The target is the purine-binding chemotaxis protein CheW from Granulicella aggregans.

Target sequence: MPAEDPRAGKHLVFRLATEDFAIRVASVQEILGIMEITSVPQTVPSVKGVINLRGRVIPVIDLRLRLGFPAQAYSKQTCIVVIRTRFGDSDRFTGVIVDEVSEVVNIVAGDIQDTPDFGISTPSPYLLGMARTNDKVRILLDIEQVLRSHGPITGQP

Starting binder sequence: DNGLKLLKKFEAKKGLFFFLFEDEKGREYTLVIYKKTGSYVIYYFDDNGDYVELPSTDKKAKAILKFVEENELLD

Co-folded model of the target and the binder:
């Protein structure tokens, strides 16, 4: 059954710096414009604080900083993508700040290549591969791994 | 109508819209739609937290798209 690729499916494409990234839409709970983030004491710089989304307190991280890109001021294009992940028997919601949401595309197995040996700035544990759609290359990101790699979002190991 | 309630409209980029709808049972649906082409996806998360994409033939999907059209939400 060679057509089965767990990386295939509908993806949200977003930009960080000069790079296009993609995550599965199945991980996307909601998309918001940038809004006021309530600062809380932090153990890592990428954790910006919390937002109140219709009564739910959601931690927010700067995905740019989490992946090692330089800091950048927010703009009108800046979005918070609310990611839904499984934690134990429950779901957790984390907002991630991205520079711009670009599109939603369907990625099929034939579009996907394994990560090349070229120097990709994002560390390889977070990459699922690369996809070419519409003559553009998208970095397939393991968003669940990204959110887990520095310990819990709360900053407590 | 099916008791649909528009919770949020967000234009993430010119011509690319994300809508959040709630039905009479409280289930929340996300519609992603391109104004220029009409291309779209509609999905929700079920009681287990699993992603469920609505086919174009689904009655709820048709109701959501009709709501968007009737209320001119892409203008």
């Amino acid at each position: 059954m060679p057509a089965e690729d767990p990386r295939a499916g509908k993806h949200l494409v977003f930009r960080l710096a000069t790079e296009d990234f993609a995550i599965r839409v199945a991980s996307v709970q909601e998309i918001l414009g940038i809004m006021e983030i309530t600062s809380v004491p932090q153990t890592v710089p990428s954790v910006k604080g919390v937002i109140n989304l219709r009564g739910r307190v959601i931690p927010v991280i700067d995905l740019r900083l989490r992946l090692g890109f330089p800091a950048q001021a927010y703009s009108k294009q800046t979005c918070i993508v609310v990611i839904r992940t499984r934690f134990g028997d429950s779901d957790r919601f984390t907002g991630v700040i991205v520079d711009e949401v670009s599109e939603v595309v369907n990625i099929v197995a034939g579009d996907i290549q394994d990560t090349p040996d070229f120097g990709i700035s994002t560390p390889s544990p977070y990459l699922l591969g690369m996809a070419r759609t519409n003559d553009k290359v998208r970095i397939l990101l393991d968003i669940e791994q990204v959110l887990r790699s520095h310990g819990p979002i709360t900053g407590q190991p | 109508d099916n008791g649909l309630k528009l919770l949020k409209k967000f234009e993430a980029k010119k011509g690319l819209f994300f809508f959040l709808f709630e039905d009479e049972k409280g289930r929340e649906y996300t519609l992603v739609i391109y104004k220029k082409t009409g291309s779209y996806v509609i999905y929700y998360f079920d009681d287990n937290g699993d992603y469920v994409e609505l086919p174009s033939t689904d009655k709820k999907a048709k109701a959501i798209l009709k709501f968007v059209e009737e209320n001119e939400l892409l203008d």

All structures and binding effects here are computed rather than measured, and they may be mistaken.

In the K13->I mutant, predicted recognition of the target is far poorer than in the starting design. The binder's K13, on strand 1, forms a salt bridge with the target's E100 and rests against S102. Isoleucine offers neither charge nor hydrogen bonding to this polar patch, which may be why the mutant has no reliable docked structure.

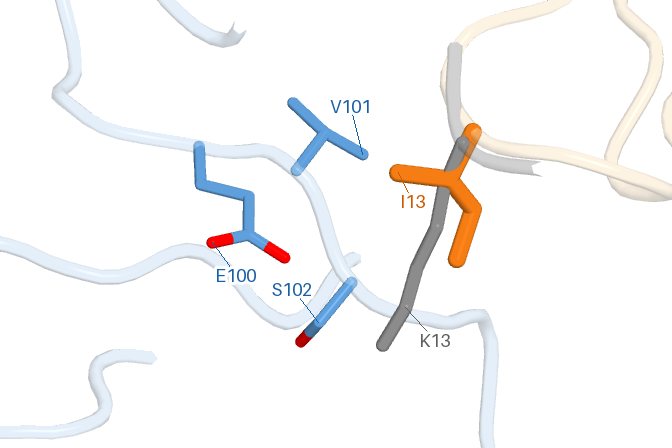
K13->I near the target's E100, V101 and S102, with the old side chain gray, the new one orange and target residues blue. Each close-up shows one of several predicted models, with close polar atoms joined by dashes; some don't hold up in repeat predictions, and the text doesn't count them.

Against the parent (the best design so far, still the starting one), Y43->M likely loses heavily on binding. On strand 4, the binder's Y43 lies against the target's V25 and hydrogen bonds to the backbone of V28. Methionine is greasy but lacks both ring and hydroxyl, and the mutant cannot be placed with confidence. Either feature could be what matters.

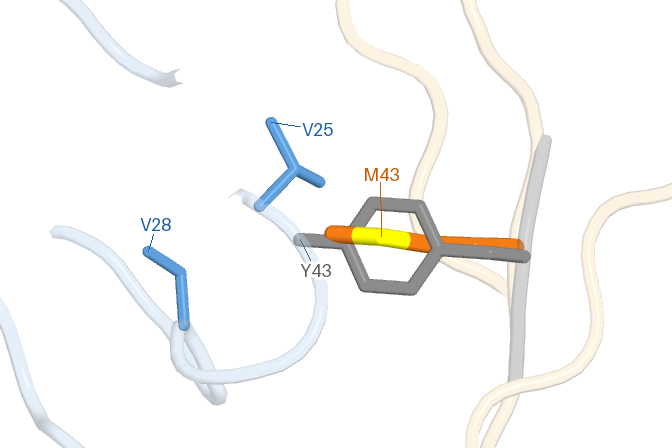
Y43->M beside the target's V25 and V28.

The K8->E form is predicted to perform far better than the parent and takes its place. On strand 1, the binder's lysine pairs with the target's E30, hydrogen bonds to the I31 backbone and touches L32. Glutamate gives these up and sits near the like-charged E30, but forms a salt bridge with the target's R54.

Elsewhere, the binder's E28 and T30 gain hydrogen bonds to the target's Q29, while the binder's F45 loses touch with it. The benefit may come from removing a positive charge near R54 or from this wider adjustment, so the new salt bridge need not be the cause.

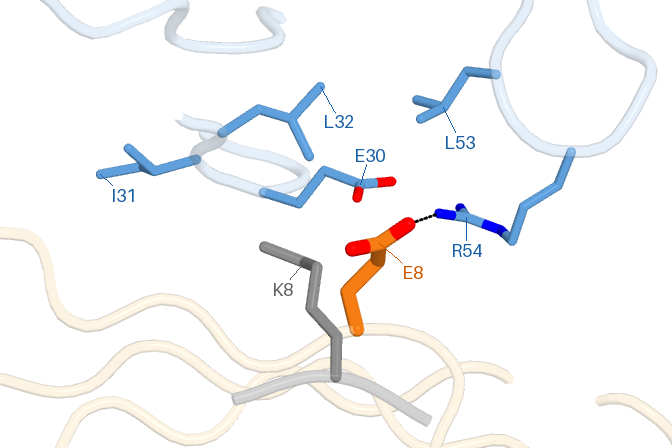
K8->E among the target's E30, I31, L32 and R54.

With E53->D, modelled recognition of the target is poorer. Both acids at this strand 5 position form a salt bridge with the target's K10, and the binder's F45 even regains contact with the target's Q29. The contacts do not explain the loss, though aspartate's shorter reach could play a part.

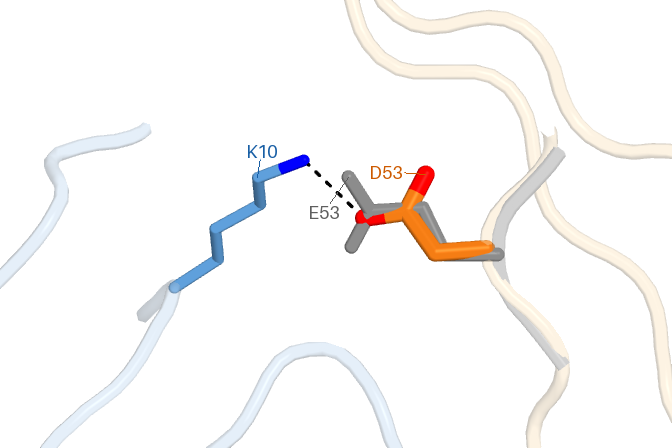
E53->D next to the target's K10.

L7->H likely loses to the parent by a wide margin. The binder's L7, on strand 1, only grazes the target's R54, yet the histidine mutant yields no dependable complex. So slight a contact explains little, and the leucine may instead support the binder's own fold.

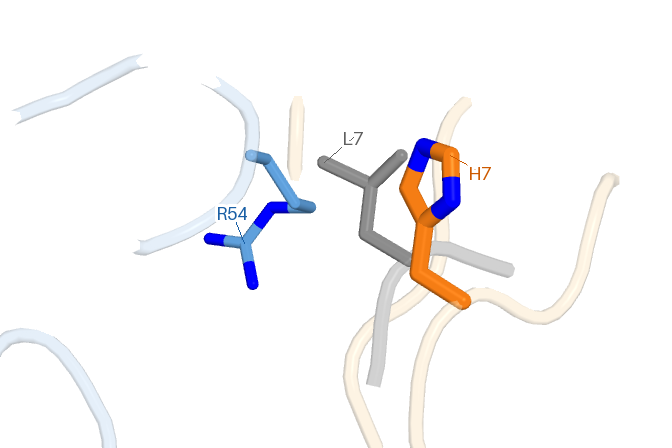
L7->H near the target's R54.

Against the target, the K13->D form is expected to perform worse than the parent. The binder's salt bridge to the target's E100 becomes a meeting of negative charges, and the contact with S102 goes. New contacts from the binder's L20 to the target's E30 and from its N48 to R86 evidently do not compensate. The loss is milder than with isoleucine, suggesting that polarity matters here as well as charge.

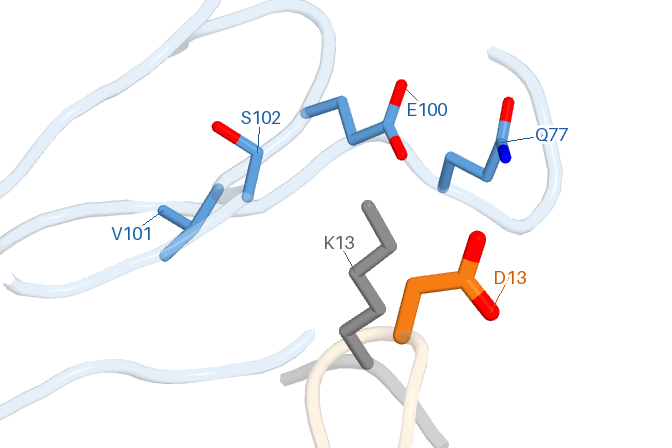
K13->D with the target's Q77, E100, V101 and S102.

In the L16->Y mutant, computed recognition is much poorer. The binder's L16, on strand 2, leans against the target's E103, while the tyrosine mutant has no trustworthy placement. A bulky, rigid ring may not fit against this strand of the target.

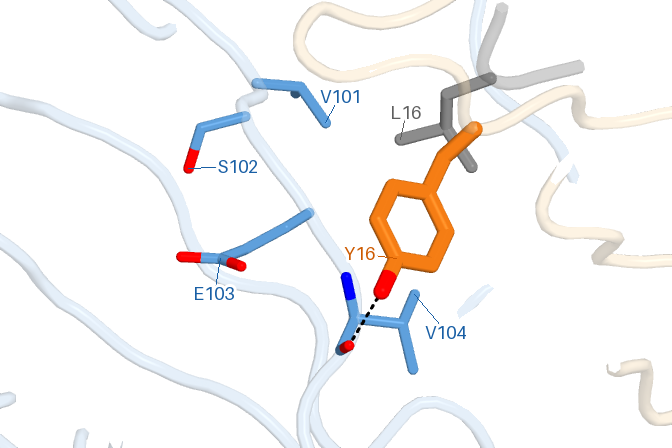
L16->Y facing the target's V101, S102, E103 and V104.

Against the parent, L20->K likely wins on binding, and it is carried forward alongside K8->E. The binder's leucine, on strand 2, only skims the target's Q29, E30 and R54. Lysine hydrogen bonds to the Q29 backbone and lies along E30, so a long side chain with a polar tip seems better suited to this charged surface.

Nearby, the binder's E28 and T30 lose their hydrogen bonds to the target's Q29, while the binder's F45 touches it again. The binder's E28 now pairs with the target's R54, though it also approaches the like-charged E30.

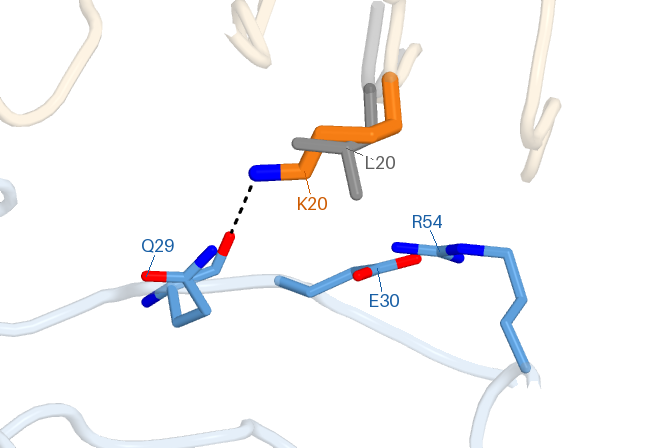
L20->K beside the target's Q29, E30 and R54.

The G49->K form is predicted to perform worse than the parent. The binder's glycine, on strand 5, makes only faint contact with the target's R84, R86 and D91. The lysine mutant adds a backbone hydrogen bond to R86 and contact with D91, so the contacts alone do not account for the decline. Possibly the binder needs glycine's flexibility here, or a positive charge is unwelcome near the arginines.

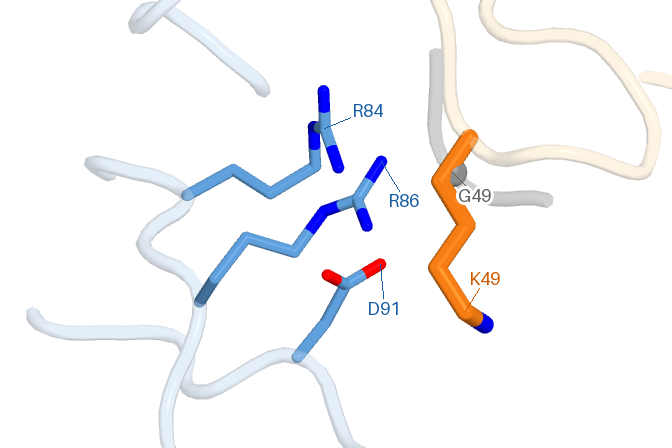
G49->K near the target's R84, R86 and D91.

With F45->I, predicted recognition falls sharply. The binder's F45, on strand 4, spreads its ring across the target's A26, Q29 and R84. Isoleucine is also hydrophobic, but it is shorter and branched and probably cannot span that surface. No convincing complex emerges.

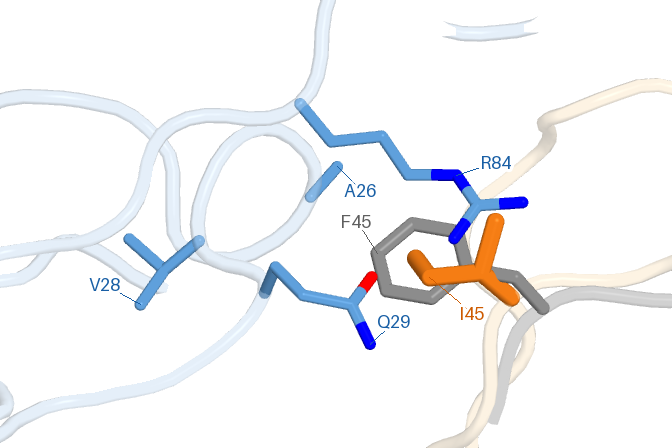
F45->I laid onto the parent's pose, with the target's A26, V28, Q29 and R84.

T30->N likely beats the parent on binding and joins the retained edits. On strand 3, the binder's threonine merely brushes the target's Q29, whereas asparagine hydrogen bonds to that residue's backbone. Its amide lies farther out than threonine's hydroxyl, which plausibly helps it reach.

The interface also shifts. The binder's K13 gains a hydrogen bond to the target's S102 backbone and its L16 settles against V101 and S102, while its F18 loses contact with the target's L12, V101 and V104.

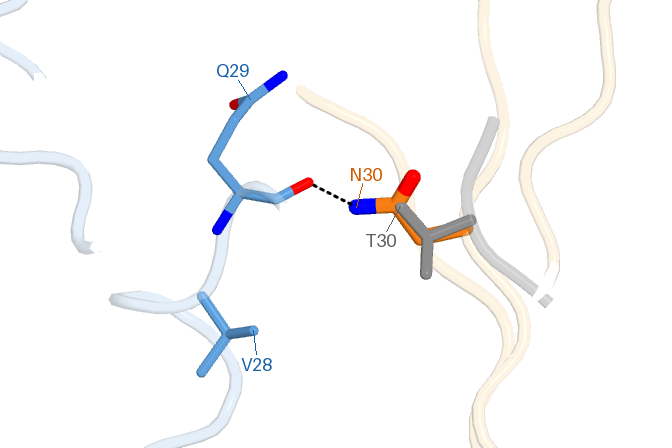
T30->N beside the target's V28 and Q29.

The N30->L form is expected to perform far worse than the parent. Leucine is close to asparagine in size, but its side chain cannot hydrogen bond to the target's Q29 backbone, and the mutant's docking is uncertain. This supports the idea that the binder needs a polar group here.

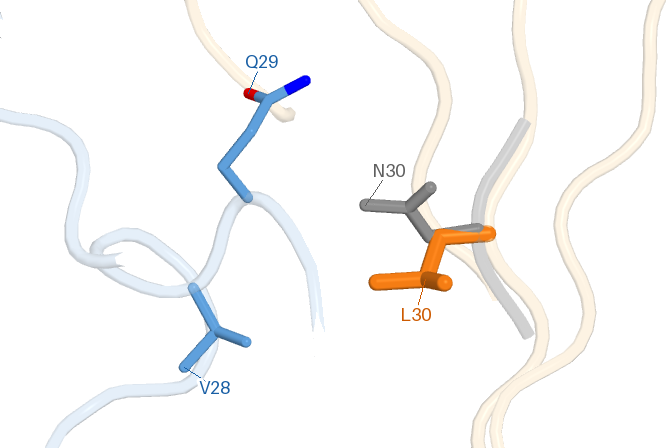
N30->L laid onto the parent's pose, with the target's V28 and Q29.

In the L16->M mutant, modelled recognition is intact, and the parent stays. The binder's leucine now touches the target's V101, S102 and E103. Methionine keeps these contacts and extends to V104, whose backbone gains a hydrogen bond from the binder's S39. The additions bring no clear advantage, but the position seems to accept a flexible hydrophobic chain more readily than tyrosine's ring.

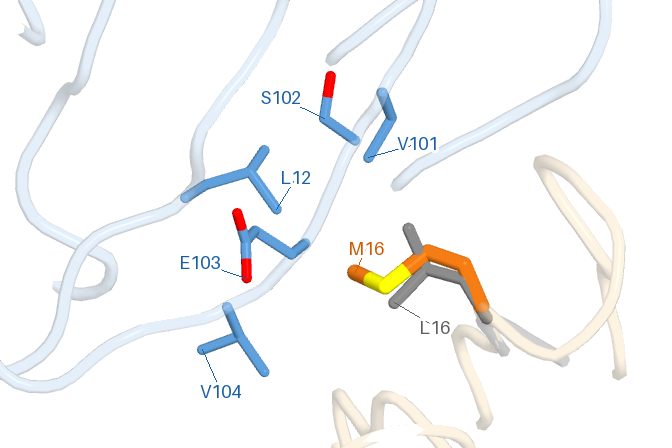
L16->M with the target's L12 and V101 to V104.

Tried again on the current parent, F45->I likely loses badly on binding. This time a complex is modelled: the binder's phenylalanine touches the target's A26 and R84, while isoleucine reaches only A26. The binder's K13 and L16 also lose their recently gained contacts with the target's V101 and S102, although its E8 and F18 pick up others. The same result in both backgrounds suggests that the ring's reach matters.

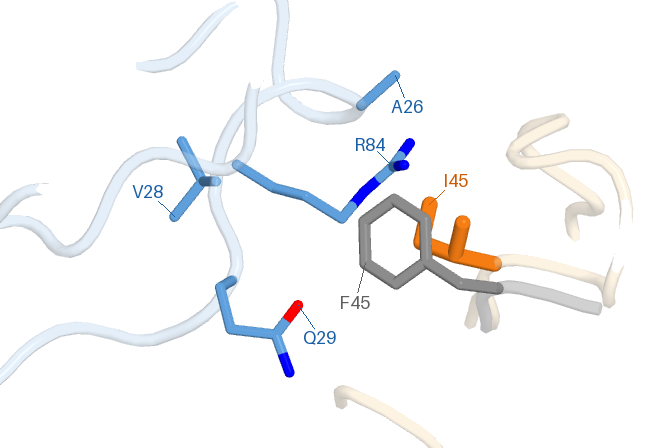
F45->I near the target's A26, V28, Q29 and R84.

The E53->R form is predicted to perform on a par with the parent and is not kept. The binder's arginine loses the salt bridge to the target's K10 but still lies against that lysine. Since aspartate keeps the bridge and fares worse, side-chain length may count for more than charge here.

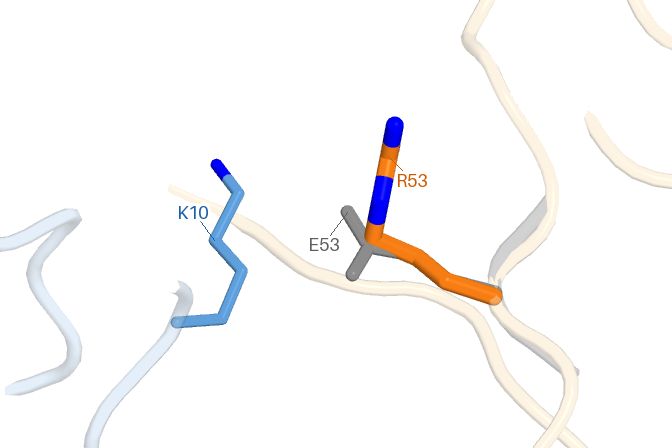
E53->R next to the target's K10.

With E8->D, computed recognition is about the same, so the parent keeps its glutamate. The binder's shorter aspartate remains near the target's E30 but no longer pairs with R54. That salt bridge therefore looks dispensable, and the earlier gain may owe more to replacing lysine with an acid.

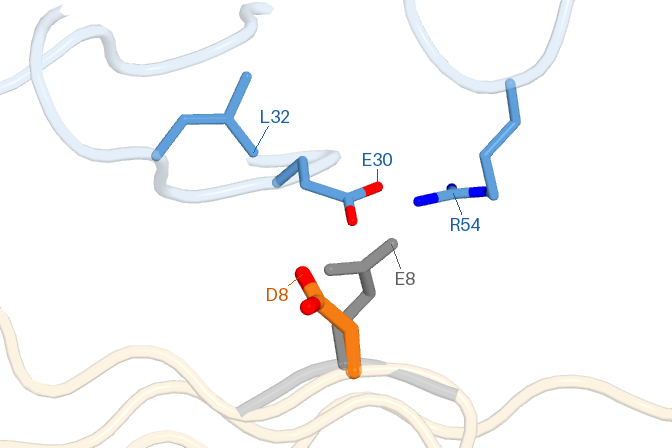
E8->D among the target's E30, L32 and R54.

The best design overall carries K8->E + L20->K + T30->N. It is predicted to bind far better than the starting design, with a confidently modelled interface.

Final binder sequence: DNGLKLLEKFEAKKGLFFFKFEDEKGREYNLVIYKKTGSYVIYYFDDNGDYVELPSTDKKAKAILKFVEENELLD

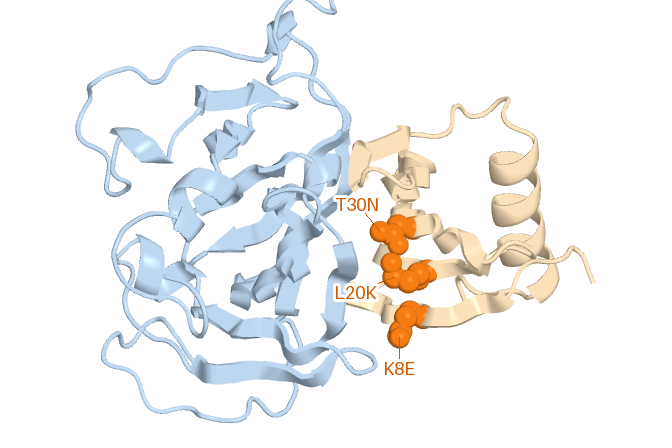
The final complex, with the target pale blue, the binder pale orange and the side chains that differ from the start as orange spheres.

Against CheW, the predictions favor a binder whose strands combine aromatic packing with well-placed polar groups. Binder position 43 prefers tyrosine, covering the target's V25 and bonding to the V28 backbone, and position 45 prefers a ring that spans A26 and R84. Position 16 suits leucine or methionine along the target's V101 to E103. The binder's F10, F18 and Y51 add further packing, but are untested.

Among the polar sites, the predictions favor lysine at binder position 13 for the target's E100, and lysine at 20 and asparagine at 30 for the target's Q29 backbone. Binder position 8, near the target's R54, does well with either acid, while position 53 takes a long side chain of either charge beside the target's K10.

The binder edits to avoid, by these predictions, are isoleucine or aspartate at 13, leucine at 30, methionine at 43, isoleucine at 45, tyrosine at 16 and aspartate at 53. The binder's L7 and G49 are also best retained, since even residues that hardly meet the target can be costly to replace.